A lysine on a loop of the target, the CDGSH iron-sulfur domain-containing protein from Adhaeribacter, met both chains of our starting antibody Fv. Every structure and binding effect here was computed, not measured.

The target sequence: MAKTKLTVNNNGSLRIEGEFEIVDAQGNVYGLGGRELVSICRCGLSKNKPFCDGSHKGHFEHNAVAFDLPERKA

The starting Fv: VH: QVQLQESGPELVKPGASVKISCKASGYTFTFYSMSWVKQSNGKSLEWIGIISPGNGITNYNQKFKGKATLTVDQASSTAYMQLNSLTSEDSAVYYCVREDFLDKYVRYWGQGTTLTVSS VL: DIVLTQSPSSIYASLGERVTLTCKASQDIDLDVNWFQQKPGKSPKTLIYRASSLADGVPSRFSGGGSGQDYSLTISSLEFEDIGIYYCLQDYSVPDTFGGGTRLEIK

Computed backbone of the complex, before any changes:
Amino acid sequence: MAKTKLTVNNNGSLRIEGEFEIVDAQGNVYGLGGRELVSICRCGLSKNKPFCDGSHKGHFEHNAVAFDLPERKA
Amino acid sequence: QVQLQESGPELVKPGASVKISCKASGYTFTFYSMSWVKQSNGKSLEWIGIISPGNGITNYNQKFKGKATLTVDQASSTAYMQLNSLTSEDSAVYYCVREDFLDKYVRYWGQGTTLTVSS
Amino acid sequence: DIVLTQSPSSIYASLGERVTLTCKASQDIDLDVNWFQQKPGKSPKTLIYRASSLADGVPSRFSGGGSGQDYSLTISSLEFEDIGIYYCLQDYSVPDTFGGGTRLEIK
Repeated sequence: MAKTKLTVNNNGSLRIEGEFEIVDAQGNVYGLGGRELVSICRCGLSKNKPFCDGSHKGHFEHNAVAFDLPERKA
Repeated sequence: QVQLQESGPELVKPGASVKISCKASGYTFTFYSMSWVKQSNGKSLEWIGIISPGNGITNYNQKFKGKATLTVDQASSTAYMQLNSLTSEDSAVYYCVREDFLDKYVRYWGQGTTLTVSS
Repeated sequence: DIVLTQSPSSIYASLGERVTLTCKASQDIDLDVNWFQQKPGKSPKTLIYRASSLADGVPSRFSGGGSGQDYSLTISSLEFEDIGIYYCLQDYSVPDTFGGGTRLEIK
């Protein structure tokens, strides 16, 4: 099974593609409307959280360059 | 299907203002941002700005600050662009463009509104 | 502002020819390139998004490629209906900017 891919876009959303579900804190599933790919808000401004609505444009700055987390102990 | 119906052609005098409308249908208006684009001389394309209909947040190309004002009416699923202090350089075709930041990033364009500013 | 330079400005090509259009950005735009076709008298239509992804309903003879600053649109076999002007657009950095267009005609 291919890994689900999450892409962190510069100045923008977190894009999810592959096999996944999105649930609220009570475990209820968000309907994706038949989409196999969605974009998640990182800017905090979307009216349709967790989904991106474009409010980030010109209002959110992040140069997303991958780095390693520190290694876990044990 | 997605439809963007822009208001009809405008012939106006220098110094006037105009408000162009873009009526959206076939999708949930508040889930998609609307941008506006100017096409001069049938070829040169310039991004004017973008509005998020759900919260009214806008971002403008610096070149068009003070020239263009973007608004929406959620109840009618209509986006508006007002252009102020018109000069002949504002003569162009203006497009509303539905942006898709949710999945495929595919833009859908209105039919365009022709603005002629003539003395 | 990011400048997109399209070349050539005009192409005159025969039916069935392979045609390649280029779009060079003034900086790395990380695949945030879109291609549009504008047929005579019509509004623009999206062909390619994210440099290489084909929009729904676009014929498979269209393809996009490139990386960094250098991007291209290829029509593998030119058809009569492909006449028009082709634009690239970057949406990497505000303001979004367009190339000057490449005019495609059948000779």

Numbering runs sequentially along each chain. H: and L: mark the binder's heavy and light chains, and target residues have no prefix.

That lysine, Lys57, lay against H:Ile50, H:Phe101 and L:Val94 and formed a salt bridge with L:Asp96. Beside it, CDR-H2 covered Leu45, Ser55 and His59. In CDR-H3, H:Leu102 rested against Arg35 and Phe51 and paired its backbone with the strand residue Ser39.

We began with H:Ile50Phe + H:Gly54Arg + H:Leu102Ala + L:Asp91Tyr, changes that hurt predicted binding badly. No reliable pose emerged, so we can only infer why. Alanine removed most of the leucine's packing surface, while two new aromatic rings may have crowded Lys57.

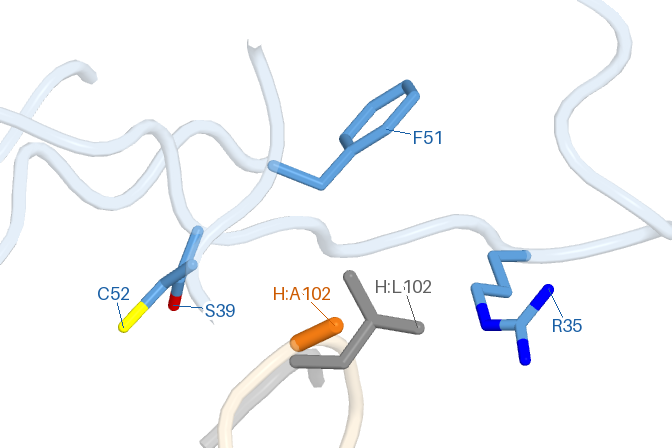
H:Leu102Ala near Arg35, Ser39 and Phe51, with the old side chain gray, the new one orange and target residues blue. In every panel, a dashed line is a polar contact in that particular model; a bond that most other predictions lack is treated as absent in the text.

The predicted effect on affinity of H:Asn59Thr + H:Phe101His + H:Lys104Gln + L:Asp30Asn was beneficial. In CDR-H2, H:Thr59 hydrogen-bonded to His59 and the Lys57 backbone, where asparagine had only packed against the loop. H:His101 touched fewer residues than phenylalanine but kept Gly54 and His56, and H:Glu99 gained a salt bridge to Lys57. The other two positions made no lasting contact. The new polar bonds plausibly helped, and all four changes entered the running best.

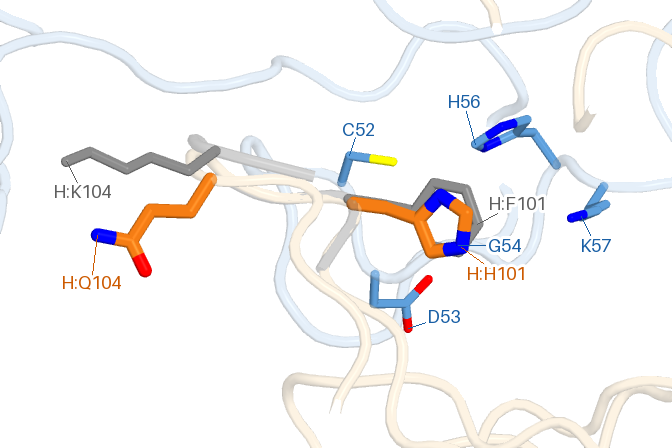
H:Phe101His and H:Lys104Gln, shown with Gly54, His56 and Lys57.

With H:Thr30Ser + H:Phe31Tyr + H:Ser33Arg + H:Leu102Val installed, the Fv was predicted to be a far inferior binder. It could not be placed with confidence. Arginine may not have fitted where the small H:Ser33 had bonded to the Asp53 backbone, and valine may have fallen short of Phe51.

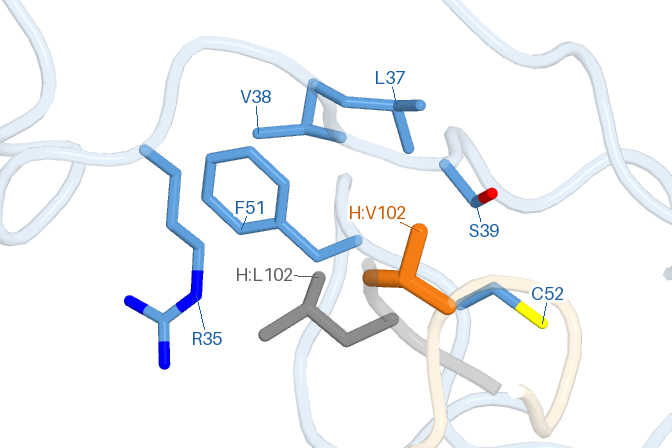
H:Leu102Val among Arg35, Val38, Ser39 and Phe51.

The H:Asn55Pro + H:Thr58Pro + H:His101Met + H:Asp103Trp mutant was one to drop, computed to bind worse. Proline, which cannot donate a hydrogen bond, lost the links from H:Asn55 to Leu45 and Ser55, and methionine lost the contact with His56. Tryptophan reached Glu36 and Arg15 at the cost of the Arg35 salt bridge, apparently too little compensation overall.

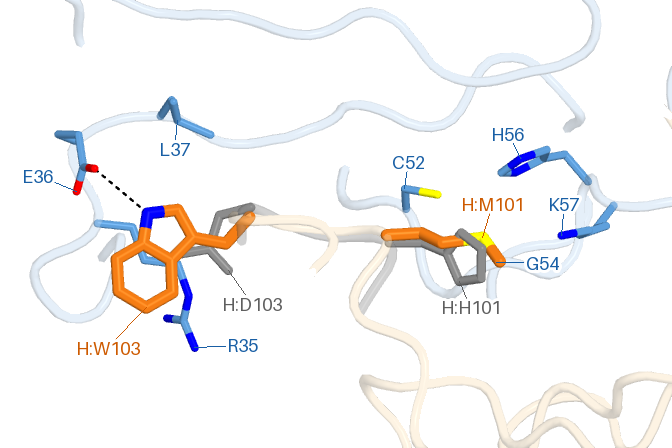
H:His101Met and H:Asp103Trp with Arg35, Glu36, Leu37 and His56.

According to the prediction, H:Ser33Asn + H:Thr59Ile + H:Tyr105Gln made the binder much worse at holding the target. There was no trustworthy pose to inspect. Isoleucine is branched like threonine but has no hydroxyl to offer Lys57 or His59, and glutamine removed a ring that had rested on Arg15. Either could have mattered.

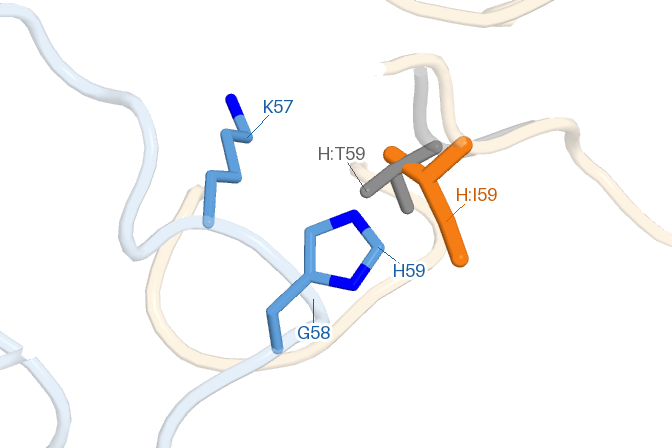
H:Thr59Ile beside Lys57, Gly58 and His59.

We assessed H:Ser33Ala + H:Asn55Ser + H:Asp103Thr + L:Tyr92Glu, and the binder was predicted to outperform the running best. The changed positions hardly explained this. They gave up bonds to Asp53, Leu45 and Arg35, although H:Ser55 still bonded to Ser55, H:Thr103 touched Leu37 and L:Glu92 bonded to Asn10. Nearby, however, H:Gln104 now hydrogen-bonded to Arg15, so perhaps the smaller side chains let the loops settle differently. All four changes were carried forward.

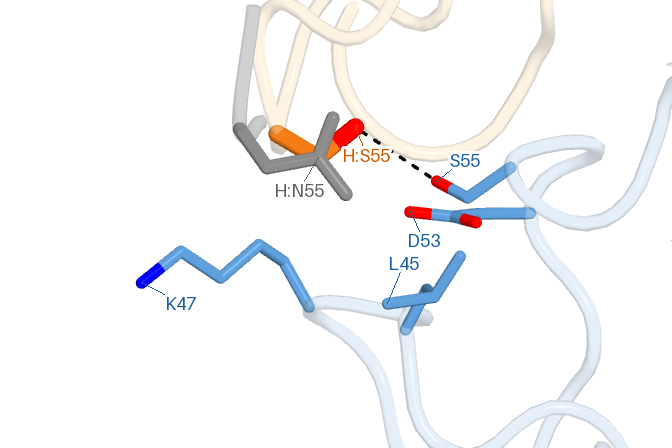
H:Asn55Ser near the target's Leu45, Lys47 and Ser55.

The H:Tyr32Phe + H:Ile57Val + H:Glu99Gln + L:Asp96Arg changes severely hurt modelled binding. With no dependable pose, charge was the natural suspect: two acids near Lys57 disappeared, and its salt-bridge partner became positive. The mutant also lacked the tyrosine hydroxyl facing Arg35 and had less bulk to offer Leu45 and His59.

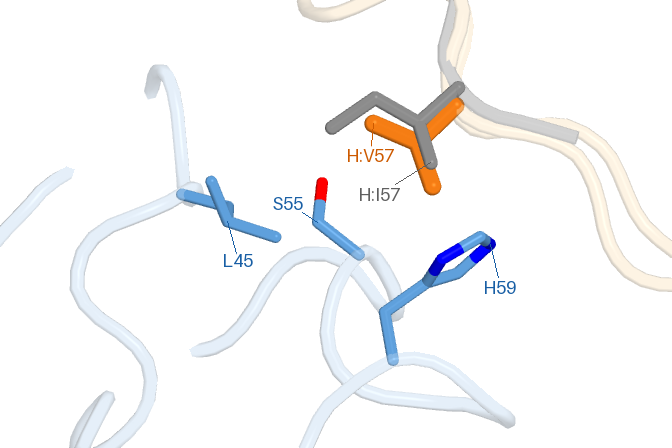
H:Ile57Val with Leu45, Ser55 and His59.

For H:Thr30Arg + H:Phe31Ile + H:Thr59Asn + L:Val94His, the expected effect on affinity was detrimental. CDR-H1 stayed in touch with Lys47 and Asn48. But returning to H:Asn59 removed threonine's hydrogen bonds, and histidine lost valine's packing against Lys57, suggesting a looser grip on that loop.

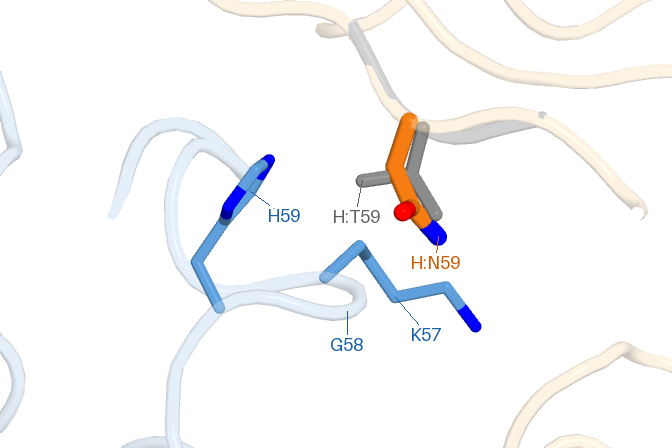
H:Thr59Asn alongside Lys57, Gly58 and His59.

With H:Gly54Ser + H:Leu102Gly + H:Arg107Ser + L:Asp96Thr in place, the prediction was for a greatly inferior binder. Glycine lost the leucine's packing and also its backbone bonds to Ser39, as though the side chain had held the backbone in position. The L:Asp96 salt bridge and the H:Gln104 bond to Arg15 went too. L:Asp91 took up Lys57 and H:Ser54 bonded to Asp53, apparently without making up the difference.

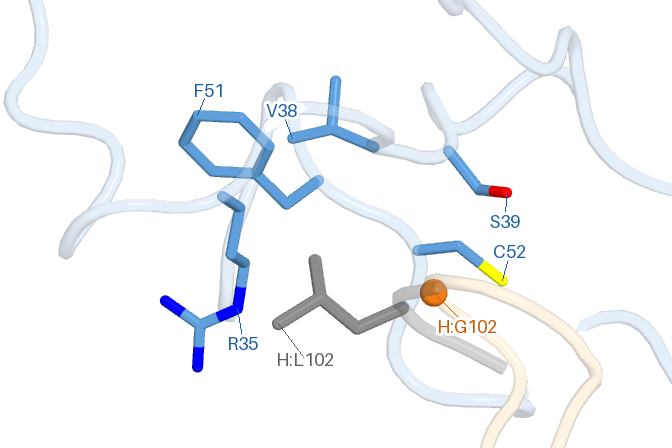
H:Leu102Gly near Arg35, Val38, Ser39 and Phe51.

The H:Thr59Ile + H:Glu99Ala + H:Thr103Lys mutant was dropped, with far weaker predicted binding. It gave no credible pose. Isoleucine again removed the H:Thr59 hydroxyl, while deleting an acid near Lys57 and adding a lysine near Arg35 probably suited those positive residues poorly.

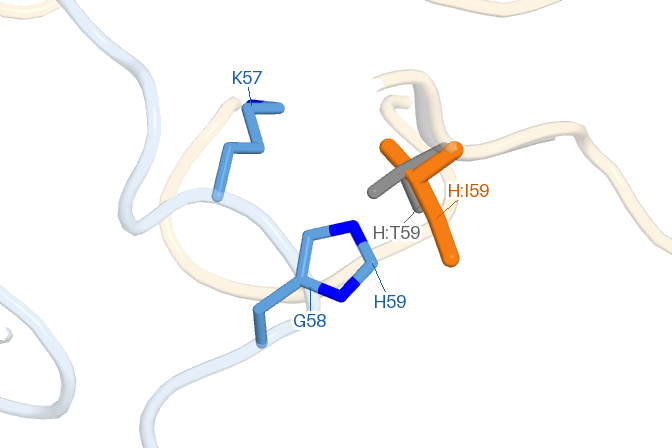
H:Thr59Ile with the target loop from Lys57 to His59.

By the prediction, H:Gly54Glu + H:Thr59Gln + H:His101Phe left the binder much worse at holding the target. Phenylalanine touched more of the loop from Cys52 to Lys57, and glutamate lay against Lys47, so lost packing did not explain it. Glutamine traded threonine's bonds for one to the Gly58 backbone, and replacing the flexible glycine may have strained CDR-H2.

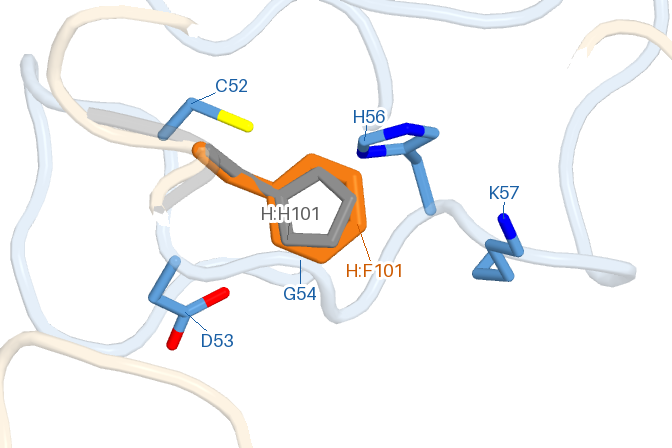
H:His101Phe beside Cys52, Asp53, Gly54, His56 and Lys57.

We assessed H:Ser52Ala + H:Pro53Ala + L:Glu92Asp, and the modelled binder outperformed the running best. The shorter L:Asp92 kept a hydrogen bond to Asn10 and added one from its backbone to Asn11, while L:Asn30 settled against Asn10. H:Ala52 kept its packing on Ser55 but lost serine's hydrogen bonds, H:Ala53 made no lasting contact, and H:His101 lost its backbone bond to Ser39. A closer light-chain fit may have outweighed those losses. All three changes were kept.

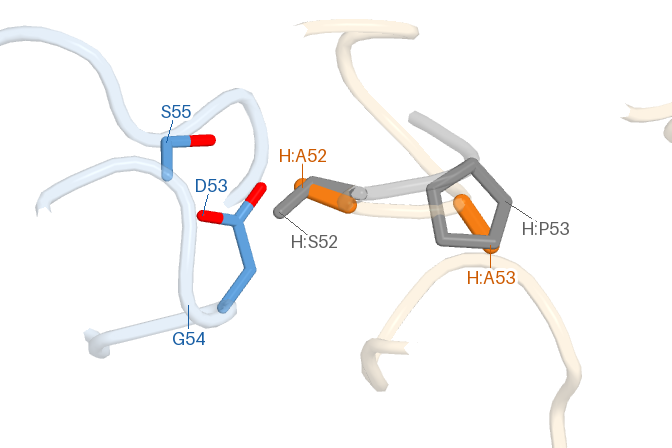
H:Ser52Ala and H:Pro53Ala near Asp53, Gly54 and Ser55.

The H:His101Phe + H:Gln104Leu + L:Arg50Phe changes hurt predicted binding. H:Gln104 had by now been bonding to both Asn9 and Arg15, whereas leucine could only lean on Arg15. The light chain also lost contacts with Asn10. Broader packing by H:Phe101 and removal of a positive charge near Arg15 seemingly did not compensate.

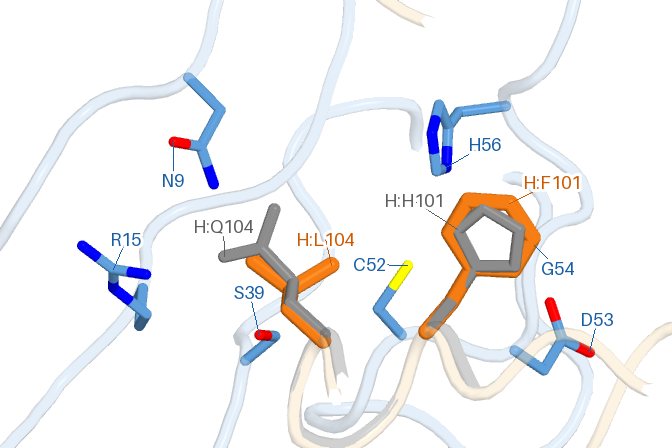
H:His101Phe and H:Gln104Leu with Asn9, Arg15, Ser39 and His56.

The computed effect on affinity of H:Ser55Asn + H:Thr103Asp + H:Gln104Tyr + L:Asp32Asn was detrimental. The two reversions restored the Leu45 hydrogen bond and the Arg35 salt bridge. Tyrosine, however, turned toward Glu36 and Leu37, leaving Asn9 and Arg15, and the Asn10 contacts slipped again. Those losses probably counted for more.

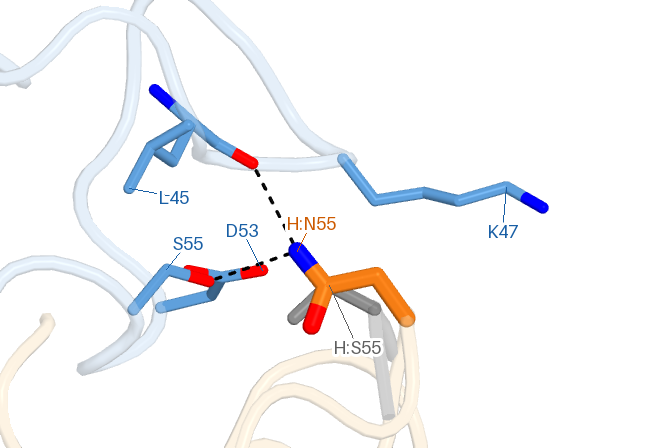
H:Ser55Asn among the target's Leu45, Lys47 and Ser55.

With H:Ser55Thr + H:Gly56Ser + H:Thr103Glu + H:Gln104Tyr installed, the Fv was expected to prove an inferior binder. The two CDR-H2 changes left their contacts as they were, and glutamate exchanged Leu37 for a salt bridge to Arg35. This time tyrosine lay against Ser39, but the likely cost was the same: the bonds to Asn9, Arg15 and Asn10.

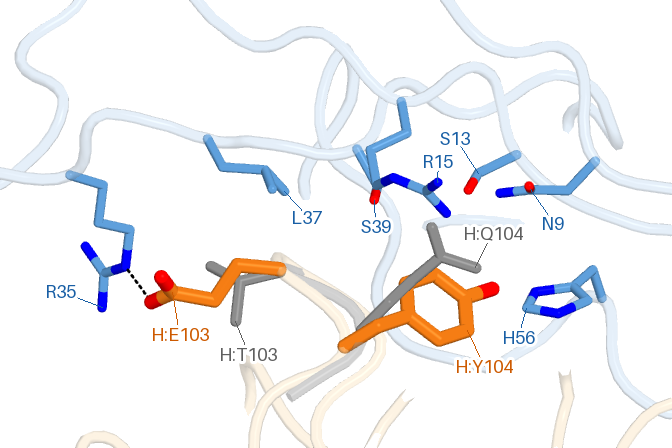
H:Gln104Tyr and H:Thr103Glu with Asn9, Arg15, Arg35 and Ser39.

The H:Thr59Asn + H:His101Phe + H:Thr103Asp + H:Gln104Leu mutant was discarded, predicted to bind worse. Three starting residues regained their old contacts, and H:Tyr105 bonded to Ser13 and Ser39. Yet leucine found no stable partner, and the hydrogen bonds from H:Thr59, from H:Gln104 and to Asn10 all vanished, which plausibly tipped the balance.

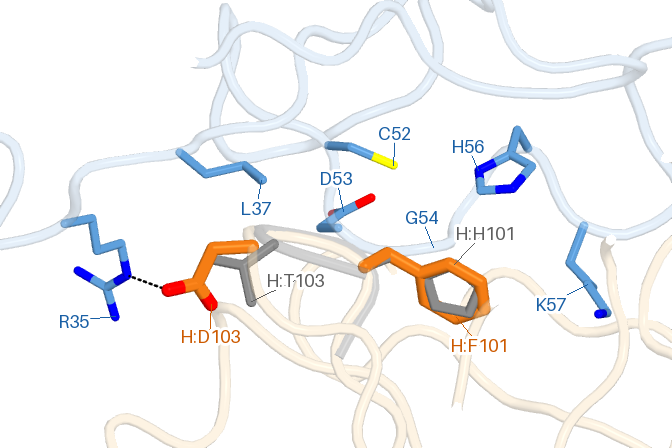
H:His101Phe and H:Thr103Asp near Arg35, Leu37, Gly54 and His56.

According to the prediction, H:Tyr32Phe + H:Arg107Lys + L:Asn30Thr + L:Asp92Leu made the binder no better or worse at holding the target. L:Leu92 replaced the Asn10 hydrogen bond with packing and kept the backbone bond to Asn11. H:Phe32 lost the bond to Arg35, and L:Thr30 only grazed Asn10. Against that, a positive charge left the vicinity of Lys57, and backbone bonds formed to Ser39 and Lys57. These effects may have cancelled, and the running best stayed as it was.

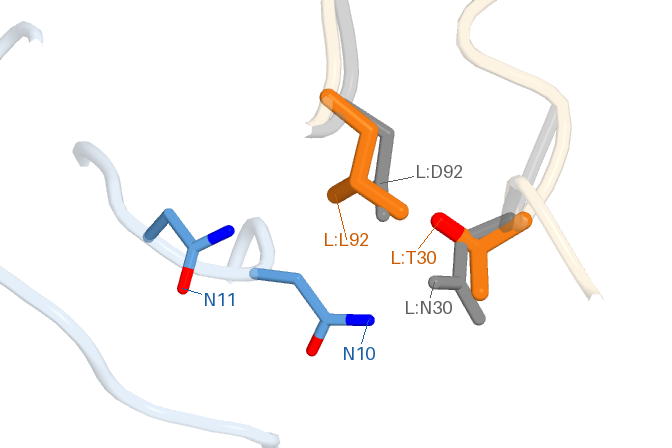
L:Asp92Leu and L:Asn30Thr beside Asn10 and Asn11.

The best design overall therefore carried H:Ser33Ala + H:Ser52Ala + H:Pro53Ala + H:Asn55Ser + H:Asn59Thr + H:Phe101His + H:Asp103Thr + H:Lys104Gln + L:Asp30Asn + L:Tyr92Asp. It was predicted to bind far better than the start, with a confidently modelled interface.

Its sequence: VH: QVQLQESGPELVKPGASVKISCKASGYTFTFYAMSWVKQSNGKSLEWIGIIAAGSGITTYNQKFKGKATLTVDQASSTAYMQLNSLTSEDSAVYYCVREDHLTQYVRYWGQGTTLTVSS VL: DIVLTQSPSSIYASLGERVTLTCKASQDINLDVNWFQQKPGKSPKTLIYRASSLADGVPSRFSGGGSGQDYSLTISSLEFEDIGIYYCLQDDSVPDTFGGGTRLEIK

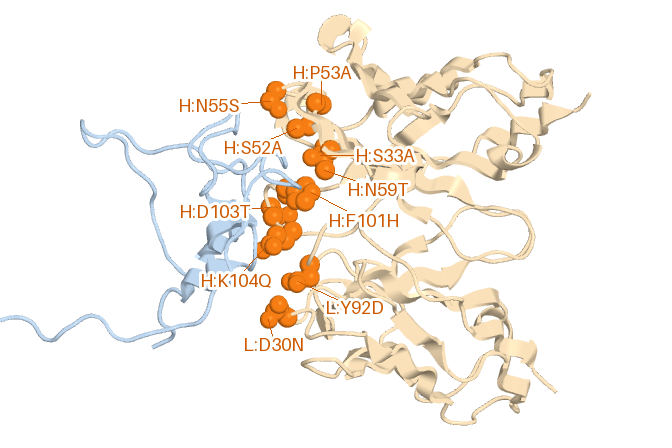
The whole final complex, with the target pale blue, the binder pale orange and side chains that differ from the start as orange spheres.

So what did this target want? Changes always came in groups, so lessons about single positions are inferences. At the Lys57 loop, the predictions favored an acid at L:96, hydrophobic support from H:Ile50 and L:Val94, and a threonine at H:59 bonding to the loop backbone and His59. They also leaned toward histidine at H:101 and small residues at H:33 and from H:52 to H:55.

Along the strands, they favored leucine at H:102, packed against Arg35, Val38 and Phe51 with its backbone on Ser39, followed by threonine against Leu37 and a glutamine reaching Asn9 and Arg15. L:92 looked more tolerant, with aspartate or leucine both keeping the backbone bond to Asn11.

The predictions argued against shrinking H:Leu102, replacing H:Gly54, putting a positive charge at L:96, or trading H:Thr59 and H:Gln104 for hydrophobic bulk. Neither extra aromatic packing nor a salt bridge to Arg35 rescued the mutants that gave up those two residues' hydrogen bonds.